Substitutions in an antibody Fv against an Activator of Hsp90 ATPase homologue

The target is an Activator of Hsp90 ATPase homologue 1/2-like C-terminal domain-containing protein from Gammaproteobacteria, possibly a single domain of it: MHEVKLEIKFDAPVEALYQAWYKPELLLQWFAPGEMILTQAMSSFSVGGKYRMVMQDPDYQQYLITGEYLQIEENRYLVFTWQVDEQEPVSQVRLTFERLNDSTSSLTLVHSELPDQAMQEHYQAHWIASLEKLSLLTL

The starting Fv is: VH: EVQLVQSGAEVKKPGASVKVSCKASGYTFAVYGMHWVRQAPGQGLEWIGGIIPKYGKPIYRRKFQGRVTMTADTSTSTVYMELSSLRSEDTAVYYCARDENFAAGYWGQGTLVTVSS VL: DVQVTQSPSSLSASVGDRVTITCRSSQSVRWSKDLNLLSWYLHKPGKAPQLLIYEASNRASGVPDRFSGSGSGTDFTLTISSLQPEDFATYYCMQQLKDPQTFGQGTKVEIK

The two are predicted to dock like this:
Amino acid sequence: MHEVKLEIKFDAPVEALYQAWYKPELLLQWFAPGEMILTQAMSSFSVGGKYRMVMQDPDYQQYLITGEYLQIEENRYLVFTWQVDEQEPVSQVRLTFERLNDSTSSLTLVHSELPDQAMQEHYQAHWIASLEKLSLLTL
Amino acid sequence: EVQLVQSGAEVKKPGASVKVSCKASGYTFAVYGMHWVRQAPGQGLEWIGGIIPKYGKPIYRRKFQGRVTMTADTSTSTVYMELSSLRSEDTAVYYCARDENFAAGYWGQGTLVTVSS
Amino acid sequence: DVQVTQSPSSLSASVGDRVTITCRSSQSVRWSKDLNLLSWYLHKPGKAPQLLIYEASNRASGVPDRFSGSGSGTDFTLTISSLQPEDFATYYCMQQLKDPQTFGQGTKVEIK
Repeated sequence: MHEVKLEIKFDAPVEALYQAWYKPELLLQWFAPGEMILTQAMSSFSVGGKYRMVMQDPDYQQYLITGEYLQIEENRYLVFTWQVDEQEPVSQVRLTFERLNDSTSSLTLVHSELPDQAMQEHYQAHWIASLEKLSLLTL
Repeated sequence: EVQLVQSGAEVKKPGASVKVSCKASGYTFAVYGMHWVRQAPGQGLEWIGGIIPKYGKPIYRRKFQGRVTMTADTSTSTVYMELSSLRSEDTAVYYCARDENFAAGYWGQGTLVTVSS
Repeated sequence: DVQVTQSPSSLSASVGDRVTITCRSSQSVRWSKDLNLLSWYLHKPGKAPQLLIYEASNRASGVPDRFSGSGSGTDFTLTISSLQPEDFATYYCMQQLKDPQTFGQGTKVEIK
């Protein structure tokens, strides 16, 4: 089993950081790596609820990302499944949020159940680039 | 409120060029695709091409390749379509339309381009 | 290119009639099990086209519930359950799965 694990501090209250992971208007601003854009974000934010996102790259290739929320604990914990184009093996993203003080917070991201090292390296680069965008938002 | 406001009607001679503008407001201009669609008299709707302003690289229908140029100006939130070497069969109403959720949900008012000798 | 063919090309109907228009694509426009990239538009002379249905079956905001869409893959249907005088127009389907994006040739609905 292969996984990505990242720990990142943010200059934002934990509530604002947590909302950036489920509010469509926020996701559209950061949730695609590098030069990619997110052109659709839809979700039923509840345990068992489903989400759908569409990413597009500069060559106009589109990627359909779908999943289901497995666990939601407000401002603390978020777990959801991850599948691209209904073709990749289903994987899981686990987020742990921690308040450091009234204006700063930290995130631990674990993207697990990845099939091989190539996919682990791909998603490590993906999340680093996406989370860089998130750190630049004024939350 | 999303608005798309196009430039006014044009009358051109065969062989000339026309450049139609589409000024957008009420949304994040750079990340939504913009279609160009025309309707010639007595004909159906015809897709000409599209552009995502952030990427600036249009996709054209093959029959227009070489005669059409689409550009976007993010500083003015305006998309342009230029059609060159005009022929009488290019007489049509030209529309811009914003893509969202795989549908053209917002349309400009249309620009009549008349090509006559 | 994906060819999109509507049927019929035109029809005449009375107010209150149920109207059915079909759209067939030469290739599947399904991206996933529940996602078909096929939309329906209403167009009246002198006005911009109006989106009626997106993703095959979802009504656009403000569209009356007498309009419904169905189908998947290559075969799609727009239904008007009880035709109203304002529904006199030409109707188009459009696929957006593959470039070039393509419209059907249109169906003119005339009120008798």

Binder residues carry H: (heavy chain) or L: (light chain), and target residues have no prefix. Numbering runs sequentially along each chain. All structures and effects on binding come from computational prediction, not from experiment.

The site is largely β-strand, with hydrophobic Ile37, Val54 and Leu64 among polar and charged residues. Initially, CDR-H2 covers Ile37 and the stretch from Gln56 to Tyr60, CDR-H1 also touches Ile37, and CDR-H3 meets Gln40 and Val54. The light chain lies over Leu64, Arg52 and their neighbours. Each trial modifies the incumbent, the best design so far, and is compared with it.

1. H:Thr28→Asn in CDR-H1 with H:Lys57→His in CDR-H2 decreases predicted affinity sharply. H:Thr28 has no stable contact, whereas H:Lys57 forms a salt bridge with Asp59 and lies against Tyr60, with a backbone hydrogen bond. The variant cannot be placed reliably. A shorter, mostly neutral histidine may serve this acidic spot poorly, although neither substitution is isolated.

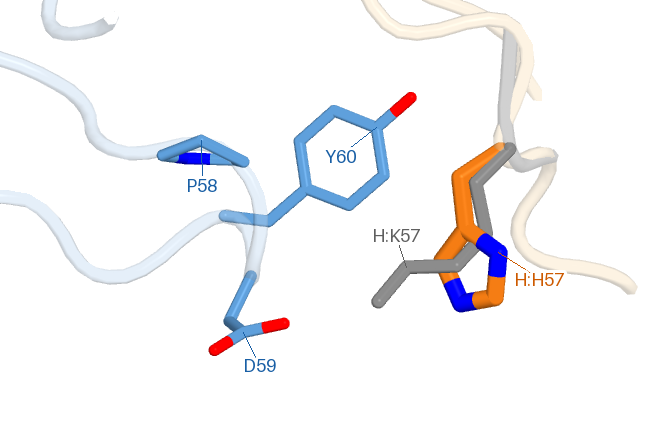
H:Lys57→His overlaid on the earlier pose near Pro58, Asp59 and Tyr60, with the old side chain gray, the new one orange and target residues blue. Throughout, dashed lines are the polar contacts of just the one model drawn; the text follows the consensus of the predictions, so the two can differ.

2. Combining H:Val31→Ala, H:Tyr55→His and H:Lys57→Tyr gives a large decrease in predicted affinity. In the incumbent, H:Val31 touches Ile37, while H:Tyr55 hydrogen-bonds to the backbone of Glu35, Ile37 and Gln56 and nestles among Ile37, Asp57, Pro58 and Tyr60. No dependable binding mode emerges. Reduced cover over Ile37 and removal of the charge facing Asp59 could both contribute.

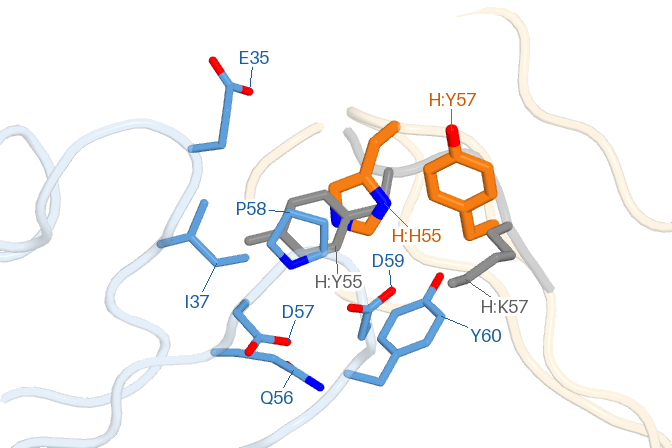
H:Tyr55→His and H:Lys57→Tyr overlaid on the earlier pose, with Glu35, Ile37 and Gln56 through Tyr60.

3. With L:Leu35→Asp in CDR-L1, predicted affinity decreases steeply. The leucine rests against Arg52 and Leu64. Aspartate might in principle pair with the arginine, but the complex becomes uncertain, suggesting that burying a charge beside Leu64 is too costly.

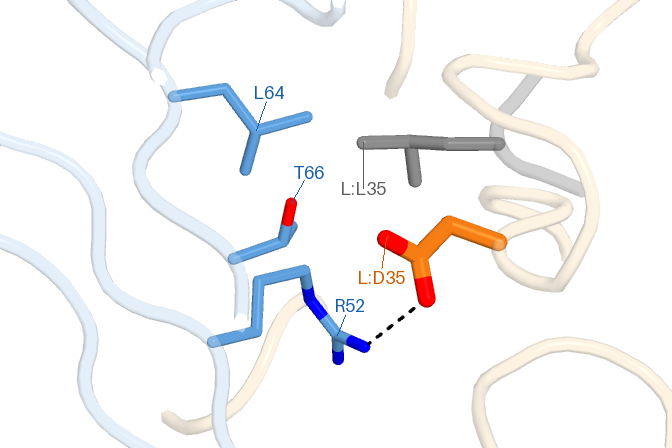
L:Leu35→Asp beside Arg52, Leu64 and Thr66.

4. L:Trp31→Val, also in CDR-L1, greatly decreases predicted affinity. The indole spreads across Val54, Gln62, Tyr63 and Leu64. The variant has no well-defined position, probably because a short, branched valine cannot span this surface.

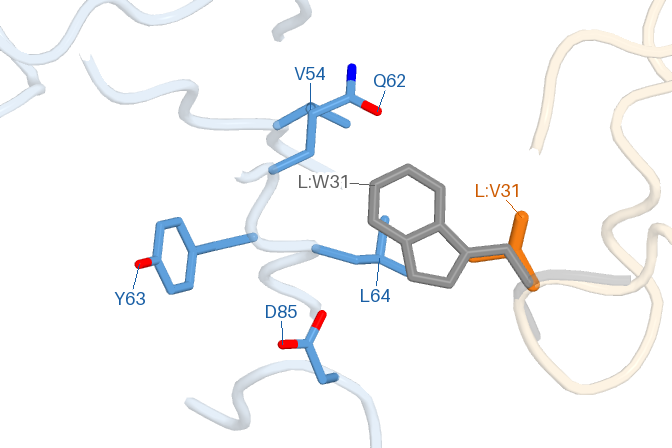
L:Trp31→Val overlaid on the earlier pose, with Val54, Gln62, Tyr63 and Leu64.

5. Predicted affinity decreases strongly with H:Lys57→Phe, H:Phe102→Tyr and L:Ser32→Leu. These remove the charge facing Asp59, add a hydroxyl to the CDR-H3 ring on Val54, and replace a small polar neighbour of Glu86 with a hydrophobic one. The modelled complex is too uncertain to apportion the effect.

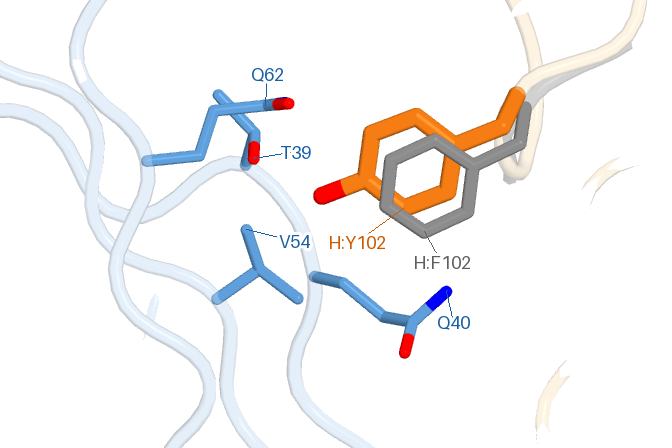
H:Phe102→Tyr overlaid on the earlier pose, with Thr39, Gln40, Val54 and Gln62.

6. H:Phe102→Tyr alone produces a large decrease in predicted affinity. Phenylalanine makes a nonpolar contact with Val54, and one added hydroxyl leaves the docking unresolved. The site may lack room or a hydrogen-bond partner for it. This substitution could suffice to explain trial 5.

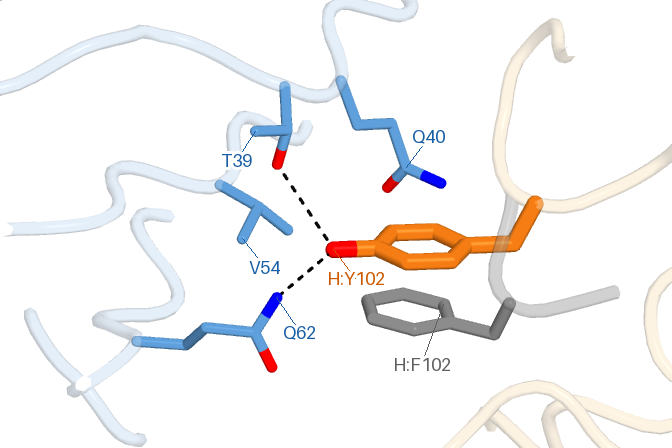
H:Phe102→Tyr among Thr39, Gln40, Val54 and Gln62.

7. After L:Trp31→Leu, predicted affinity decreases markedly. Leucine keeps a hydrophobic group for the patch around Val54 and Leu64, yet it gives no trustworthy placement. Taken with valine, this suggests that hydrophobicity without reach is insufficient here.

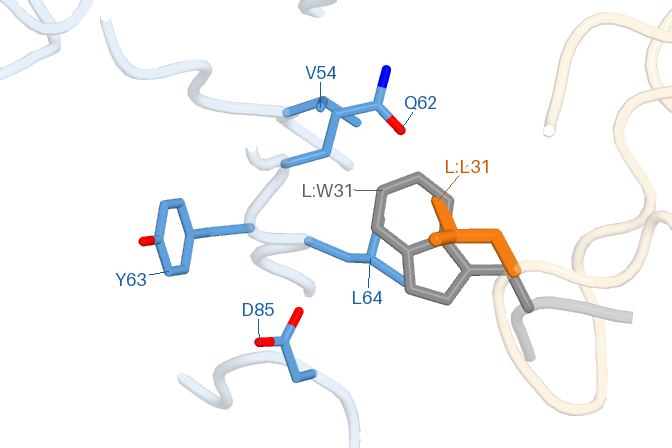
L:Trp31→Leu near Val54, Gln62, Tyr63 and Leu64.

8. Together, H:Asn101→Thr, L:Ser32→Arg and L:Leu35→His decrease predicted affinity substantially. H:Asn101 hydrogen-bonds to Gln40, L:Ser32 touches Glu86, and L:Leu35 meets Arg52 and Leu64. The new contacts cannot be assigned. A polar replacement for the leucine may again be unfavourable, but the other substitutions confound that reading.

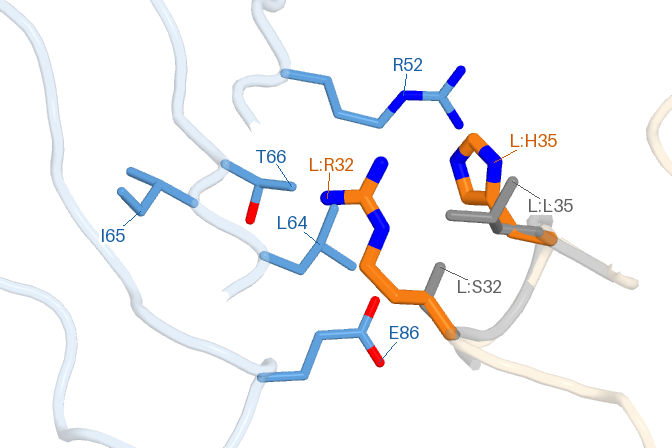
L:Ser32→Arg and L:Leu35→His overlaid on the earlier pose, with Arg52, Leu64 and Glu86.

9. H:Thr28→Ile with H:Tyr55→Val increases predicted affinity, and this variant replaces the starting design as incumbent. H:Ile28 reaches the helical residues Glu25 and Gln29, where threonine had no lasting contact. H:Val55 retains only Ile37 from the tyrosine's network.

The Fv shifts: H:Val31 moves from Ile37 to Leu28, H:Tyr32 also meets Leu28, and H:Ile52 exchanges its Tyr60 contacts for Thr39. The new helical contacts plausibly outweigh the lost hydrogen bonds, though the two substitutions are not separated.

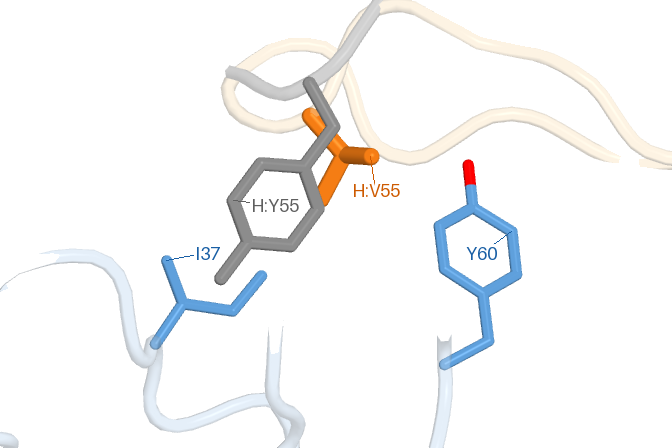
H:Tyr55→Val near Ile37 and Tyr60, with the old binder overlaid on the new pose.

10. H:Lys54→Tyr in CDR-H2 brings a steep decrease in predicted affinity. The lysine lies against Ile37, and the variant settles into no reliable arrangement. The contacts do not explain why.

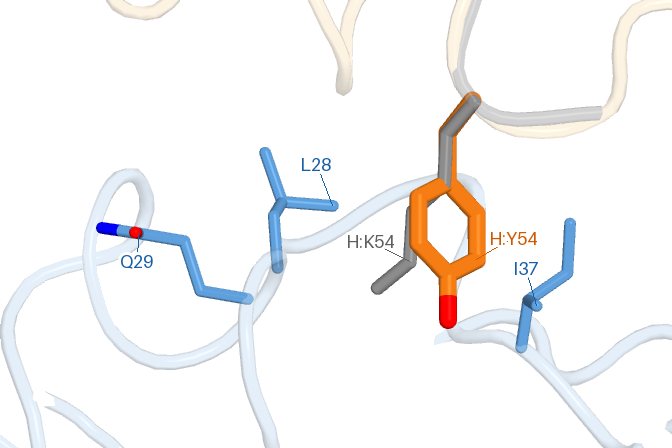
H:Lys54→Tyr overlaid on the earlier pose, with Leu28, Gln29 and Ile37.

11. Predicted affinity decreases greatly with H:Phe102→His. The phenyl ring now contacts Gln40 as well as Val54, whereas histidine leaves the binding geometry in doubt. As with tyrosine, a more polar ring appears ill suited to Val54.

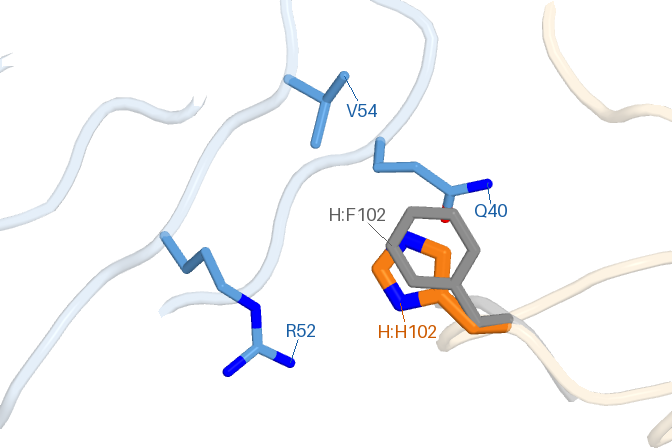
H:Phe102→His overlaid on the earlier pose, with Gln40, Arg52 and Val54.

12. Pairing H:Glu100→Lys with H:Phe102→Tyr in CDR-H3 decreases predicted affinity sharply. H:Glu100 only grazes Gln40, while H:Phe102 sits on Gln40 and Val54. No credible complex results. Trial 6 makes the tyrosine a likely cause, leaving the effect of the charge reversal unknown.

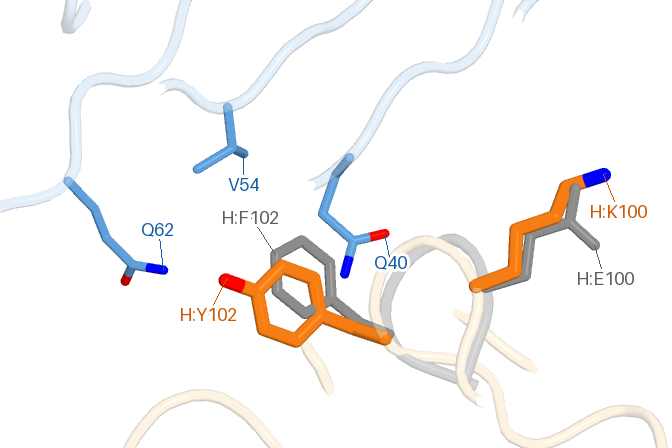
H:Phe102→Tyr and H:Glu100→Lys overlaid on the earlier pose, with Gln40, Val54 and Gln62.

13. H:Ile28→Thr, L:Trp31→Gln and L:Glu55→Ile yield a large decrease in predicted affinity. They remove the isoleucine on Glu25 and Gln29, the indole over Val54, Gln62 and Leu64, and the CDR-L2 salt bridge to Arg52. Any of these losses might explain why the variant's orientation is indeterminate.

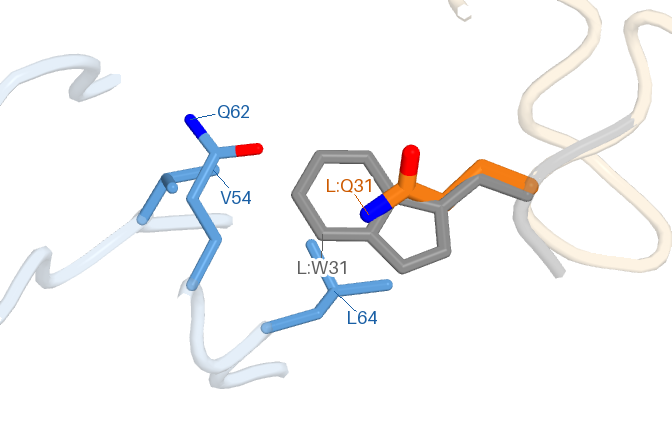
L:Trp31→Gln overlaid on the earlier pose, with Val54, Gln62 and Leu64.

14. With H:Tyr32→Ile, H:Val55→Tyr and L:Trp31→Arg, predicted affinity increases, and all three pass into the incumbent. The restored H:Tyr55 recovers its hydrogen bonds to the backbone of Glu35, Ile37 and Gln56, along with its ring contacts. L:Arg31 gives up Val54 but keeps Leu64, hydrogen-bonds to Gln62 and forms a salt bridge with Asp85. Arginine may offer the reach that shorter replacements lack, with a complementary charge at its tip.

H:Ile32 merely brushes Thr39, where the tyrosine touched Leu28. Elsewhere, H:Ile28 gains Leu28, H:Val31 returns from Leu28 to Ile37, and H:Phe102 gains Arg52, while H:Ile52 leaves Thr39 and H:Asp99 loses a hydrogen bond to Gln40. No single substitution can be credited.

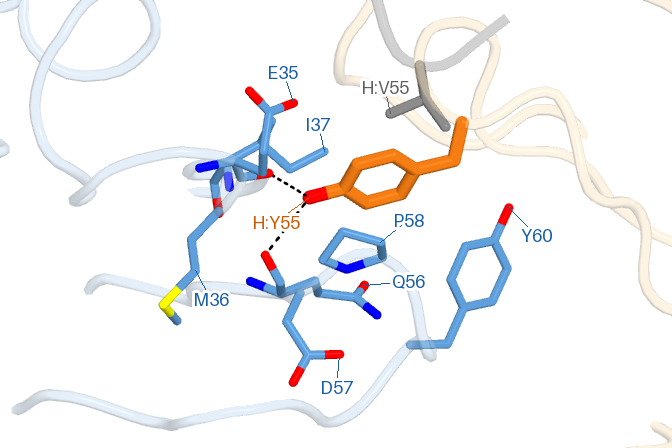
H:Val55→Tyr among Glu35, Ile37, Gln56, Asp57, Pro58 and Tyr60.

15. H:Asn101→Trp with L:Glu55→Gln strongly decreases predicted affinity. Where asparagine touches Met42, tryptophan covers Gln40 through Met42 and Arg52 through Val54, with a backbone hydrogen bond to Gln40. H:Asp99 also regains its bond to Gln40. However, neutral L:Gln55 scarcely contacts Arg52, H:Phe102 loses Gln40 and Arg52, and L:Arg31 loses its Gln62 bond. The added surface apparently cannot offset a missing salt bridge and disturbed neighbours.

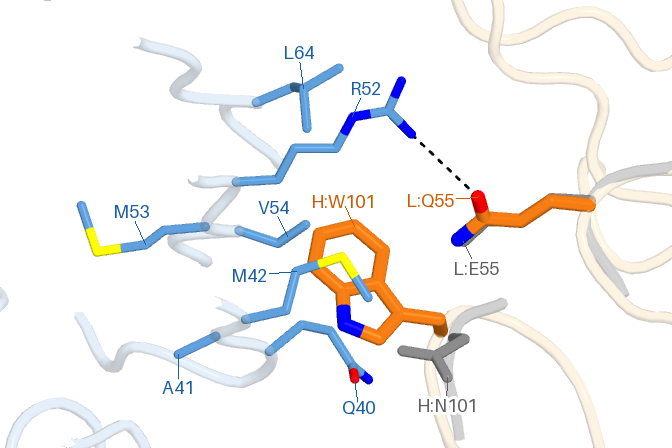
H:Asn101→Trp and L:Glu55→Gln near Gln40, Met42, Arg52 and Val54.

16. A large decrease in predicted affinity follows H:Val31→Ile, H:Phe102→Leu and L:Ser32→Tyr. Larger residues replace those touching Ile37 and Glu86, and the flat ring over Gln40, Arg52 and Val54 disappears. Crowding and loss of the ring are both plausible causes, but the structure is too unreliable to distinguish them.

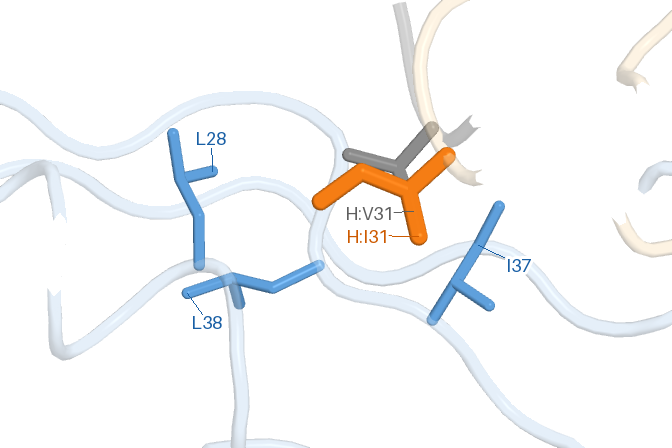
H:Val31→Ile beside Leu28, Ile37 and Leu38.

17. H:Lys54→Tyr, applied to the present incumbent, increases predicted affinity and is retained. Both side chains contact Ile37, which an aromatic ring may cover more effectively. The same substitution has the opposite effect in trial 10, so any advantage depends on context. The adjacent H:Tyr55 may now hold the loop in a suitable position, but the backgrounds also differ at H:32 and L:31, and the contacts do not settle the matter.

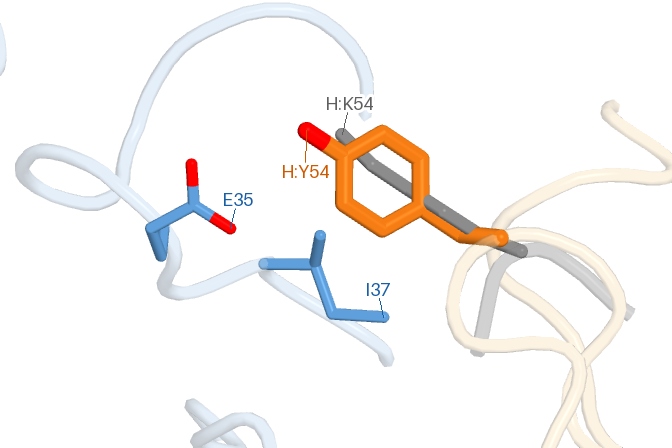
H:Lys54→Tyr beside Glu35 and Ile37.

The best design is that of trial 17, carrying H:Thr28→Ile, H:Tyr32→Ile, H:Lys54→Tyr and L:Trp31→Arg. Its predicted affinity is far above that of the starting Fv, and its interface is modelled with confidence.

Its sequence is: VH: EVQLVQSGAEVKKPGASVKVSCKASGYIFAVIGMHWVRQAPGQGLEWIGGIIPYYGKPIYRRKFQGRVTMTADTSTSTVYMELSSLRSEDTAVYYCARDENFAAGYWGQGTLVTVSS VL: DVQVTQSPSSLSASVGDRVTITCRSSQSVRRSKDLNLLSWYLHKPGKAPQLLIYEASNRASGVPDRFSGSGSGTDFTLTISSLQPEDFATYYCMQQLKDPQTFGQGTKVEIK

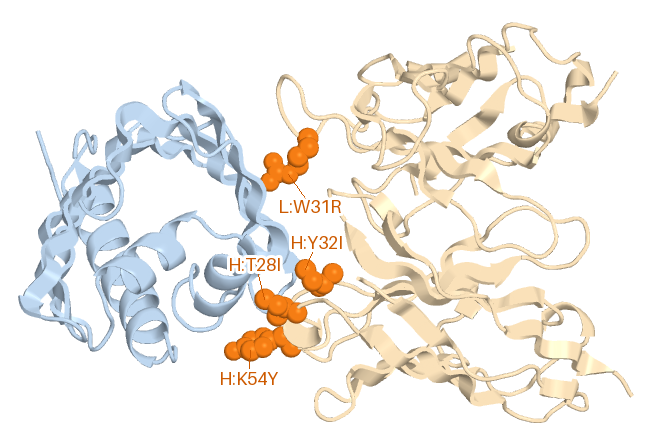
The final complex, with the target pale blue, the binder pale orange and side chains that differ from the start as orange spheres.

On the heavy chain, the predictions favour hydrophobic cover of the helical patch and Ile37. H:Ile28 lies on Glu25, Leu28 and Gln29, while H:Val31, H:Tyr54 and H:Tyr55 surround Ile37. H:Tyr55 also hydrogen-bonds to the target backbone. Valine can replace it in a shifted pose, but H:Tyr54 is favoured only in the background that includes H:Tyr55. H:Lys57 rests on Tyr60 and finally bonds to the Pro58 backbone, and H:Phe102 supplies a nonpolar ring over Val54.

On the light chain, they favour a long side chain at L:31, such as an arginine spanning Leu64 and Asp85, a leucine at L:35 against Leu64, and an acid at L:55 opposite Arg52.

They most clearly disfavour polar rings at H:102, shorter aliphatic residues at L:31 and aspartate at L:35. Replacing H:Lys57 or L:Glu55, or enlarging L:Ser32, also looks unfavourable, although that evidence comes only from combined substitutions.